Side-chain swaps in an antibody Fv against a staphylococcal eL8/eL30 family protein

A phenylalanine on a helix near the target's N terminus offered an aromatic surface in a site otherwise rich in lysine, arginine and serine. The target was the ribosomal protein eL8/eL30/eS12/Gadd45 domain-containing protein from Staphylococcus, or possibly one domain of it, and the binder was an antibody Fv. However plausible they look, the structures and binding effects described here were all computed, and none was measured.

Target sequence: MTKEQIFNFLGLAMRARKVKVGESVLISEIKKRNIKLVILSTDASDNAKKNIKNKCDTYHVPFRVFGTRVELGQSLGKEERVNVGVTDSGFSKKLMSMIDEYCKE

Starting Fv: VH: EVQLVQSGAEVKKPGSSVKVSCKASGGTFSDYTYSWVRQAPGQGLEWMGAIFFALGKINYAQKFQGRVTITADESTSTAYMELSSLRSEDTAVYYCARNGKNSDPLAYWGQGTLVTVSS VL: NFMLTQPHSVSESPGKTVTISCTRSSGKIEFYNIQWYQQRPGSAPTTVIYEDDKRPSGVPDRFSGSIDSSSNSASLTISGLKTEDEADYYCQSFDYDILISIFGGGTKLTVL

Co-folded model of the target and the binder:
């Protein structure tokens, strides 16, 4: 499992319209129970991580820390992204499994 | 409410083609994936292919590659499946299906279209 | 591609519990969602389980789904069997990597 495979799959989720970006949009969608996974960048500020992690804990949304903000942005064909929300359980399940497998190595 | 209404039953000769329509209502047509599934008499369900509007892609099961063509007309909210070079073993009920908001890829089904291939 | 293998038939008495298995031939089953569809003769299939273990509105809670990672299989369990549960049951999975959907071969449930 490589970082490139994970980012390519995240890009597929974006093209399939199953990704939300932006902290305020993400918090709103978490409250609506529409987010199935949050991916936080490794280089996000402590305040950004804390705010999103607190909402994920409150609403029982799984999260992973993976990729720099540049890498996440590039995978989505966008500028830098501190956080990414996945709205589909199938993409979420596969992404979590890919990230966890990558991190074991 | 979501409805998928298919065209009526057809009787075809071997070597001909059939084109089945599936008119969708309930929601924005191009927000969804439309799949085609067939079932021969007494047999199981067999996925034929789908049009993935979000991806701008059409994909087919390997078994049907080269004989099946899936198309759509957004102006009429209608998906189509055409199967060519018909054989007697293509006698089946042909279903269209659409995904739901809940990650069920086949949440809504048409009523089915019986295609009978006989000489 | 992968296969989903189901028993051809199962039977059980009204009021009892039956379990229908669905084994994935390749790839870890926990990486993908499993759906279960019920089909009565002459009718289109309808969903009884989606996302491994979730029920659509209107499906009674005596229908349940589960995943067993060690056997790479999914199960549909129907408790308190009723004669109306007699139908064909199909497991299904979609592979986002290759954009293919696969059905299991189907299981005929007979309620004696």
């Amino acid at each position: 499992m490589t970082k490139e495979q994970i980012f390519n799959f995240l890009g597929l989720a974006m093209r399939a319209r199953k990704v939300k970006v932006g902290e305020s949009v993400l918090i709103s969608e978490i409250k609506k129970r529409n987010i199935k996974l949050v991916i936080l960048s490794t280089d996000a500020s402590d305040n950004a991580k804390k705010n999103i992690k607190n909402k994920c804990d409150t609403y029982h949304v799984p999260f992973r820390v993976f990729g720099t903000r540049v890498e996440l942005g590039q995978s989505l064909g966008k500028e830098e992204r501190v956080n990414v929300g996945v709205t589909d359980s199938g993409f979420s399940k596969k992404l979590m499994s890919m990230i966890d497998e990558y991190c074991k190595e | 409410e979501v409805q998928l209404v298919q065209s009526g039953a057809e009787v075809k000769k071997p070597g001909s083609s059939v084109k089945v329509s599936c008119k969708a209502s309930g929601g924005t047509f191009s927000d969804y994936t439309y799949s085609w599934v067939r079932q021969a008499p007494g047999q199981g369900l067999e996925w034929m292919g789908a049009i993935f509007f979000a991806l701008g892609k059409i994909n087919y099961a390997q078994k049907f590659q080269g004989r099946v063509t899936i198309t759509a007309d957004e102006s009429t909210s209608t998906a189509y499946m055409e199967l060519s070079s018909l054989r007697s073993e293509d006698t089946a009920v042909y279903y269209c299906a659409r995904n739901g908001k809940n990650s069920d890829p086949l949440a809504y089904w048409g009523q089915g279209t019986l295609v009978t291939v006989s000489s | 591609n992968f296969m989903l293998t189901q028993p051809h038939s199962v039977s059980e008495s009204p009021g009892k519990t039956v379990t229908i298995s669905c084994t994935r031939s390749s790839g870890k089953i926990e990486f993908y969602n499993i759906q279960w569809y019920q089909q009565r003769p002459g009718s289109a299939p309808t969903t009884v389980i989606y996302e491994d273990d979730k029920r659509p509105s209107g499906v009674p809670d005596r229908f349940s789904g589960s995943i067993d990672s060690s056997s790479n299989s999914a199960s549909l369990t129907i408790s308190g069997l009723k004669t109306e549960d007699e139908a064909d049951y199909y497991c299904q999975s979609f592979d986002y990597d290759i954009l293919i959907s696969i059905f299991g071969g189907g299981t005929k449930l007979t309620v004696l």

Binder residues are marked VH or VL and numbered sequentially along each chain, without an antibody numbering scheme. Residues with no chain label belong to the target. Each variant was made from the best design so far, called the template, and compared with it.

At the start, the first two VH loops lay against the target between L12 and R17, while the third reached D88 and S89. The VL loops covered F9, D88 and the helix running from S89 through S97.

The first variant paired VL F31→L with VL Y96→F and was predicted to bind far worse. In the template, VL F31 rested on K94 and S97, while VL Y96 lay against F9, G90 and F91 and hydrogen-bonded to D88. The variant could not be placed reliably on the target. Phenylalanine lacks tyrosine's hydroxyl and leucine lacks a flat ring, so either swap could have been costly.

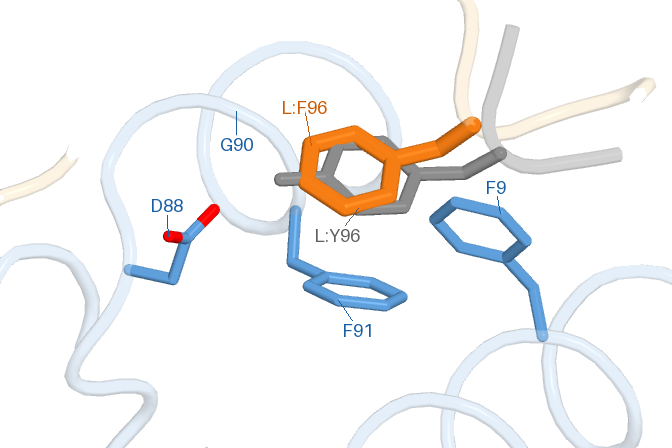
VL Y96→F is shown with the old side chain in gray, the new one in orange, and target F9, D88, G90 and F91 in blue. Here and below, any dashes link polar atoms that lie close in one sampled model; a bond that most other predictions lack is treated as absent in the text.

Combining VH S30→G, VH L55→V and VL F31→L gave a large predicted loss. VH S30 had only grazed R17, but VH L55 had nestled against L12, R15 and A16. No dependable model of the complex emerged. Valine may have been too short to reach that helix, although the removal of the VL F31 ring was an equally possible cause.

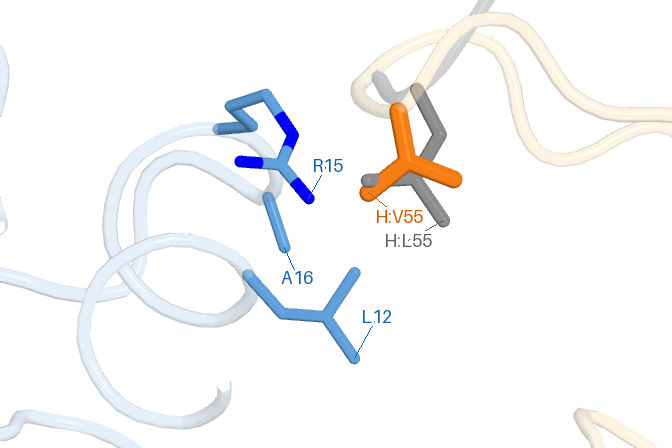
VH L55→V is shown beside target L12, R15 and A16.

VL N33→K with VL Y96→Q was expected to reduce affinity sharply. VL N33 had hydrogen-bonded to S89, close to the patch covered by VL Y96. The new binding geometry was uncertain, but lysine would bring a long, positive side chain toward a helix already bearing lysines, and glutamine could not supply an aromatic face for F9 and F91.

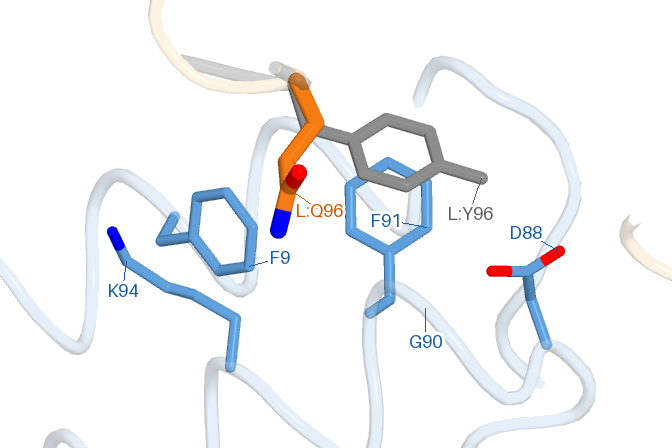
VL Y96→Q, overlaid on the template's pose, appears with target F9, D88, G90, F91 and K94.

Together, VH A54→I, VH L55→G and VL I29→F were predicted to be very harmful. VH A54 had fitted against A16 and R17, whereas VL I29 had hardly met K93. With no trustworthy pose, the cause remained open. Isoleucine might have crowded a space suited to alanine, and glycine removed the nonpolar side chain that had covered L12.

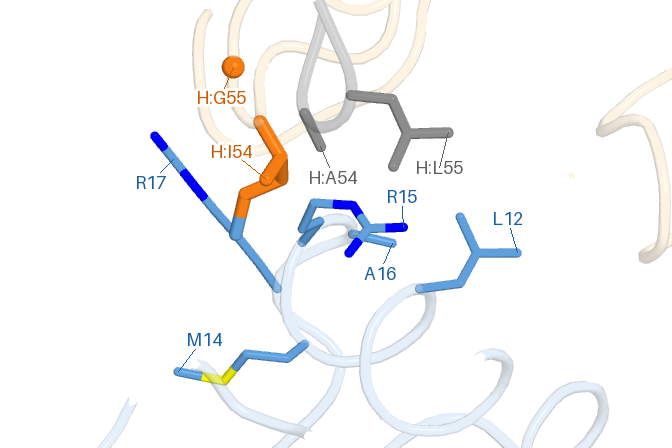
VH A54→I and VH L55→G are shown with target L12, M14, R15, A16 and R17.

The neighbouring swaps VL E30→G, VL F31→W and VL Y32→N produced a predicted gain, and this variant became the template. The contacts did not explain why. VL G30 only brushed K93, VL W31 lay loosely near K93, K94, S97 and E101, and VL N32 lacked the tyrosine's hydrogen bonds to K93 and K94. A helpful swap could have been masking a harmful one within the group.

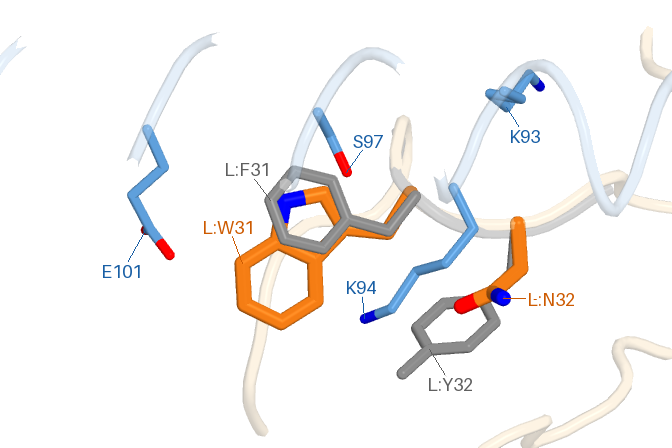
VL F31→W and VL Y32→N appear beside target K93, K94, S97 and E101.

With VL N32→Y and VL D97→L, the Fv was predicted to bind far better. The restored tyrosine regained its backbone hydrogen bond to K93 and leaned on K94. VL D97, originally salt-bridged to K94, had retained only a faint contact in the template, whereas leucine settled against both F9 and K94. Lysine has a long hydrocarbon stem beneath its charge, so both swaps may have helped by covering nonpolar surface. Both were carried forward, alongside VL G30 and VL W31.

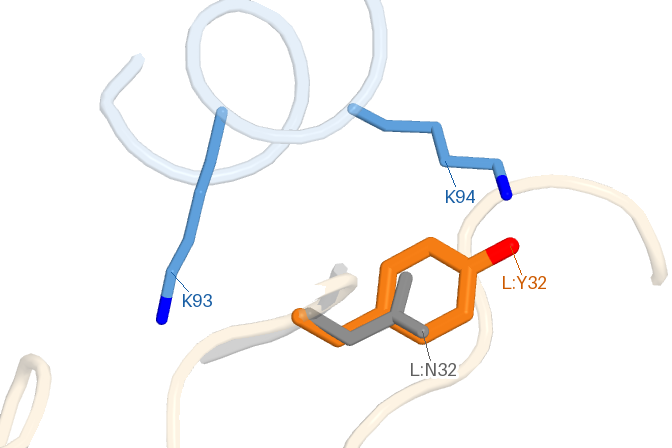
VL N32→Y is shown next to target K93 and K94.

On its own, VL W31→F brought a large predicted loss. Tryptophan had by now come to rest on K94, while phenylalanine lay against S97 instead. VL Y32 stopped packing against K94, as did VH A54 against R17. New hydrogen bonds from VL Y32 to K94 and VL N33 to K93 did not compensate, suggesting that covering K94 with broad rings mattered more.

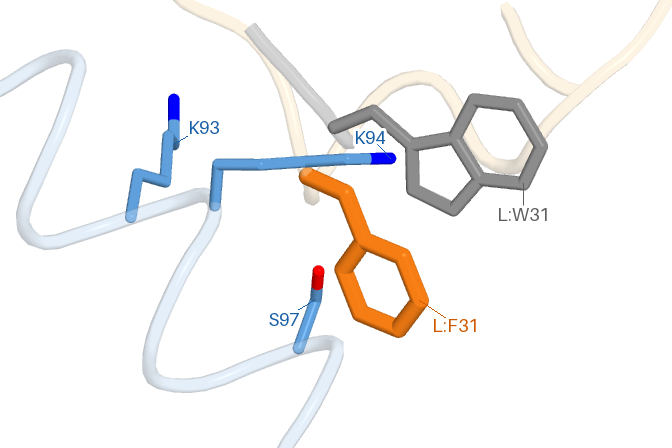
VL W31→F is shown with target K93, K94 and S97.

A variant carrying VH A54→E, VL Y32→D and VL E51→S was predicted to bind much worse. The old residues had contacted A16 and R17, K93 and K94, and S89, respectively, and no reliable arrangement was found for the new ones. Acids near basic residues can look attractive, but here they replaced close packing, and serine may have fallen short of the hydrogen bond that VL E51 made to S89.

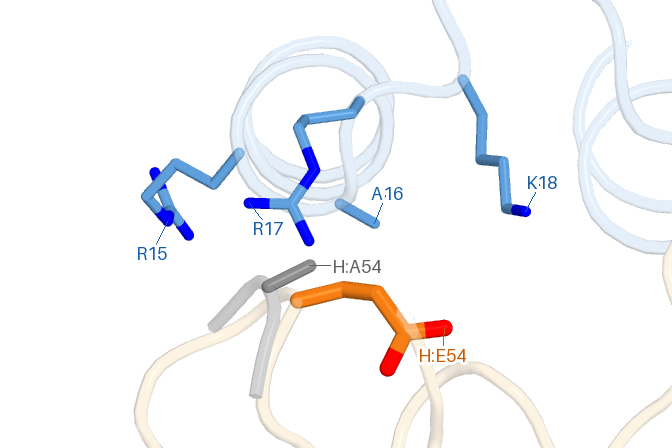
VH A54→E appears with target R15, A16, R17 and K18.

The single swap VL Y32→E was expected to reduce affinity. Glutamate kept the backbone hydrogen bond to K93, still lay along K94 and even formed a salt bridge with it, but VL Y96 lost its hydrogen bond to D88. An exposed salt bridge competes with water and often earns little, and the tyrosine ring may also have helped position the neighbouring loop.

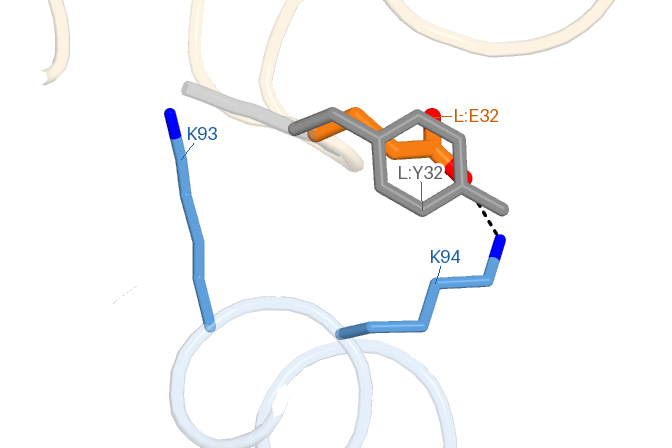
VL Y32→E is shown beside target K93 and K94.

A large predicted loss followed from VH N99→D, VH K101→G and VL G30→S together. Neither VH residue had touched the target steadily. Afterward VH G101 only skimmed K18, and VL S30 brushed K93 as glycine had. Elsewhere, VH S103 lost its hydrogen bond to the S89 backbone. An altered shape of the third VH loop was one possible explanation, though no swap was isolated.

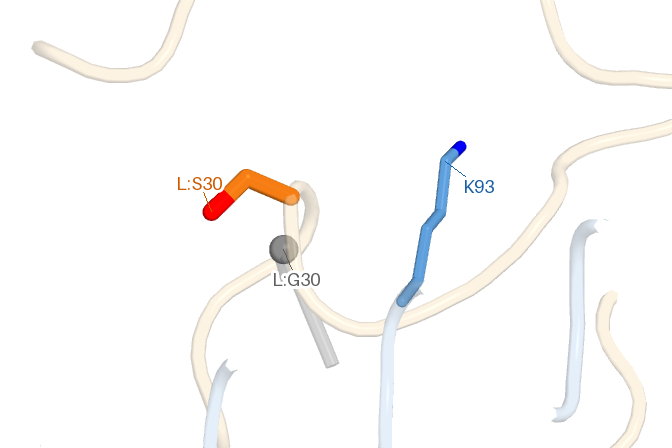
VL G30→S is shown near target K93.

VL Y32→Q plus VL Y96→V was predicted to be strongly harmful. Glutamine preserved the backbone bond to K93, which needs no particular side chain, but no longer covered K94. Valine reached F9, G90 and K94 while giving up F91 and the hydrogen bond to D88. The smaller side chains probably filled the interface less well, despite an added hydrogen bond from VL N33 to K93.

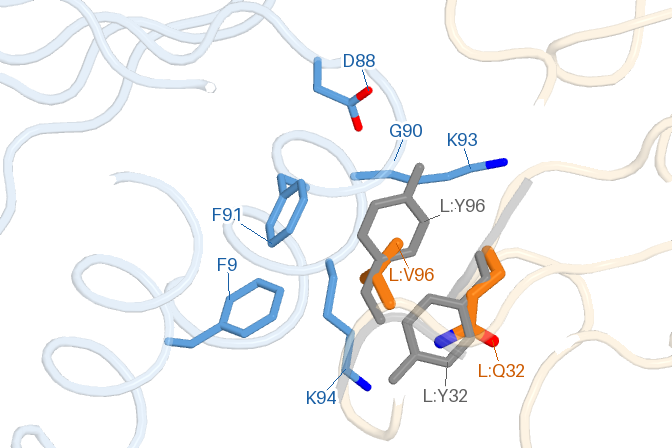
VL Y96→V and VL Y32→Q appear with target F9, D88, G90, F91, K93 and K94.

VH P105→L was expected to enhance affinity and was kept in the template. Neither proline nor leucine made lasting contact with the target. However, VH N102 now hydrogen-bonded to K18, lay against T87 and formed a backbone-to-backbone hydrogen bond with S89, while VH S103 gave up its earlier bonds to D88 and S89. Proline restricts the backbone, so replacing it may have let the loop settle into a better fit.

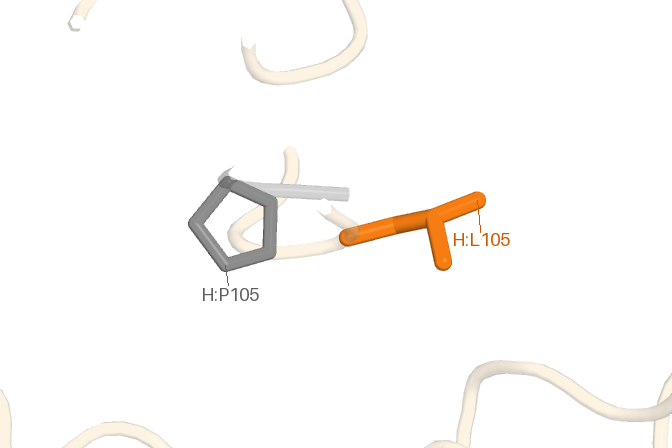
VH P105→L is shown with no target residue near enough to be drawn.

Introducing VL D52→W and VL Y96→K led to a large predicted loss. VL D52 had formed a salt bridge with K93, and VL Y96 had occupied the patch around F9 and F91. The variant had no convincing bound arrangement. Replacing an acid with a bulky ring, and putting a positive charge against nonpolar surface, could each have suited this basic target poorly.

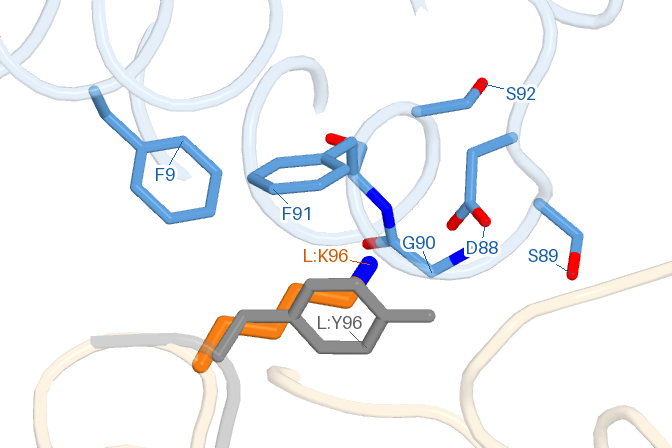
VL Y96→K, overlaid on the template's pose, is shown with target F9 and D88 through S92.

VL W31→H was predicted to be harmful. Histidine lay against S97 and E101 instead of K94, VL Y32 gained a hydrogen bond to K94, and VH A54 lost its packing against R17. The resemblance to the phenylalanine variant suggested that a single ring could not do the work of tryptophan's larger indole.

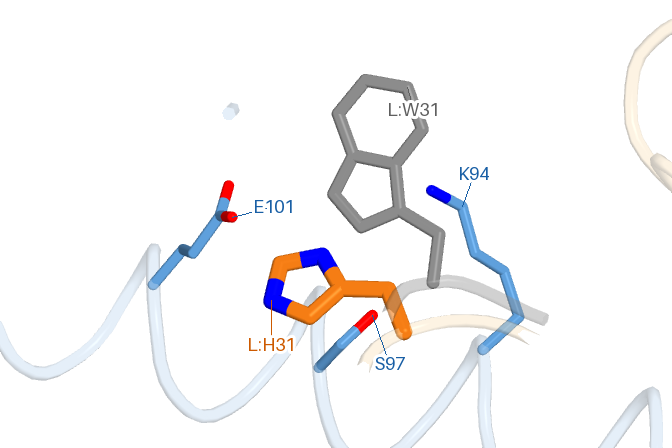
VL W31→H appears beside target K94, S97 and E101.

The swap VH F53→H was predicted to be harmless, leaving binding about the same, and the template kept phenylalanine. Both rings made only glancing contact with R17, which probably explained why a more polar one mattered so little.

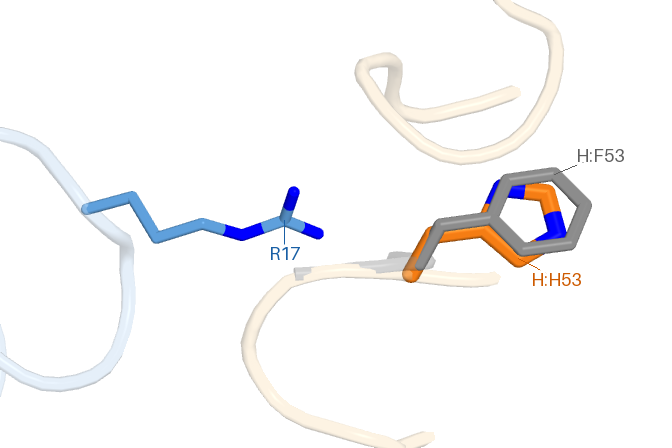
VH F53→H is shown near target R17.

With VL G30→L, the Fv was predicted to bind worse. Glycine had scarcely met K93, whereas leucine made a backbone hydrogen bond to S97. VL K28 also gained a salt bridge with E101, VL W31 reached S97 and VL Y32 hydrogen-bonded to K94, but VH A54 no longer rested on R17. The added contacts did not account for the result; perhaps glycine allowed a loop shape that seated the whole Fv better.

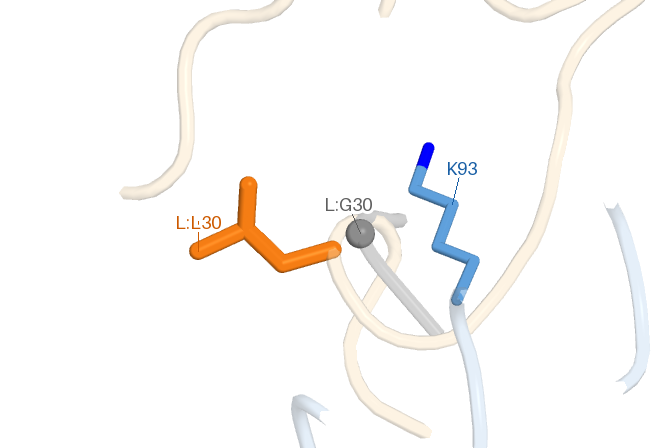
VL G30→L is shown with target K93.

VL Y32→L, VL N33→S and VL D52→I were together expected to reduce affinity greatly. The original residues had supplied a backbone bond to K93 and packing against K94, a hydrogen bond to S89, and a salt bridge with K93, respectively. The new contacts could not be assigned with confidence, but disturbing so much along one helix may have cost the VL its hold.

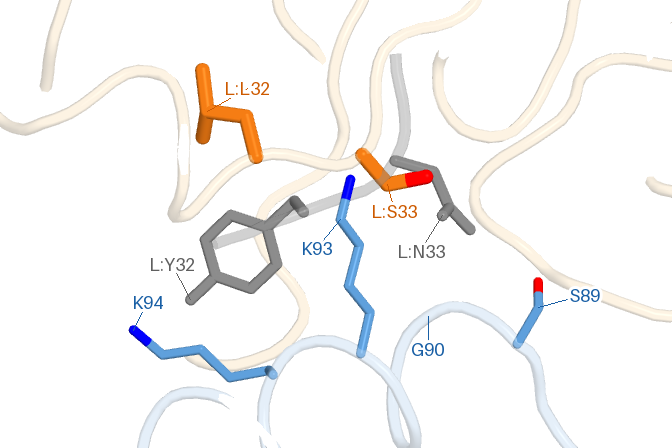
VL Y32→L and VL N33→S, overlaid on the template's pose, appear with target S89, G90, K93 and K94.

The combination of VL W31→E, VL Y32→W and VL Y96→M gave a predicted loss. Glutamate lay along K94 and salt-bridged to it, tryptophan covered F9 and K94 while keeping the backbone bond to K93, and VL G30 gained its own backbone bond to K93. Methionine retained G90 and F91 but lost F9 and D88. The new tryptophan may have partly made up for the rings removed at the other two positions.

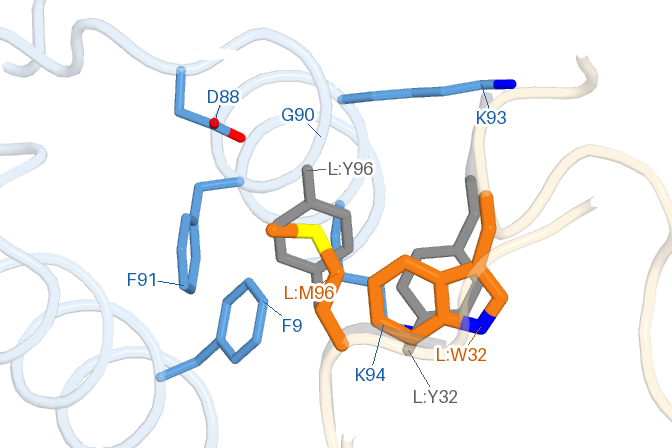
VL Y96→M and VL Y32→W are shown with target F9, D88, G90, F91, K93 and K94.

The best design overall was the template that arose with VH P105→L. It also differed from the start by VL E30→G, VL F31→W and VL D97→L, with VL Y32 restored. It was predicted to bind far better than the starting Fv, and its interface was modelled with confidence.

Final Fv: VH: EVQLVQSGAEVKKPGSSVKVSCKASGGTFSDYTYSWVRQAPGQGLEWMGAIFFALGKINYAQKFQGRVTITADESTSTAYMELSSLRSEDTAVYYCARNGKNSDLLAYWGQGTLVTVSS VL: NFMLTQPHSVSESPGKTVTISCTRSSGKIGWYNIQWYQQRPGSAPTTVIYEDDKRPSGVPDRFSGSIDSSSNSASLTISGLKTEDEADYYCQSFDYLILISIFGGGTKLTVL

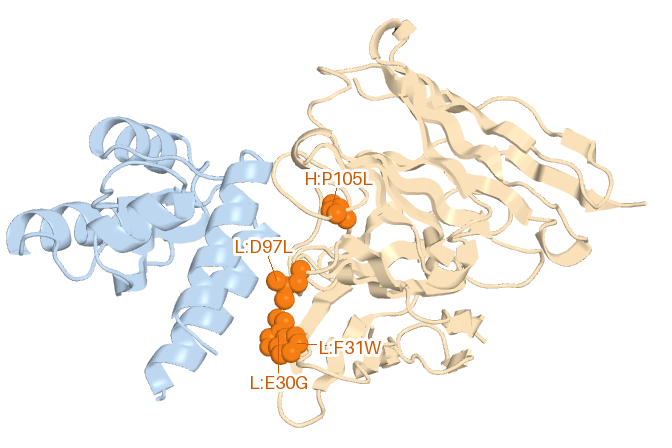
The whole final complex is shown with the target in pale blue, the binder in pale orange, and side chains that differ from the start as orange spheres.

For this target, the predictions favored broad aromatic side chains over K94, supplied by VL W31 and VL Y32, with glycine beside them at VL 30. Single swaps supported each of those choices. The best design also set VL Y96 against F9, G90 and F91, with a hydrogen bond to D88, and placed nonpolar VL L97 against F9. Around this core, VL N33 and VL E51 hydrogen-bonded to S89, acidic VL D52 paired with K93, and small VH A54 and nonpolar VH L55 covered the patch from L12 to R17. The evidence for these latter positions, VL 96 and VL 97 included, was less direct because they changed only in combinations. In the third VH loop, leucine was favored over proline at VH 105, with VH N102 engaging K18, T87 and S89 and VH S103 making a backbone bond to D88.

The predictions argued against smaller rings at VL 31, against removing tyrosine from VL 32 or VL 96, and against trading aromatic packing for an acid merely because a lysine lay nearby. They favored covering the stem of K94 over collecting extra hydrogen bonds and salt bridges around it.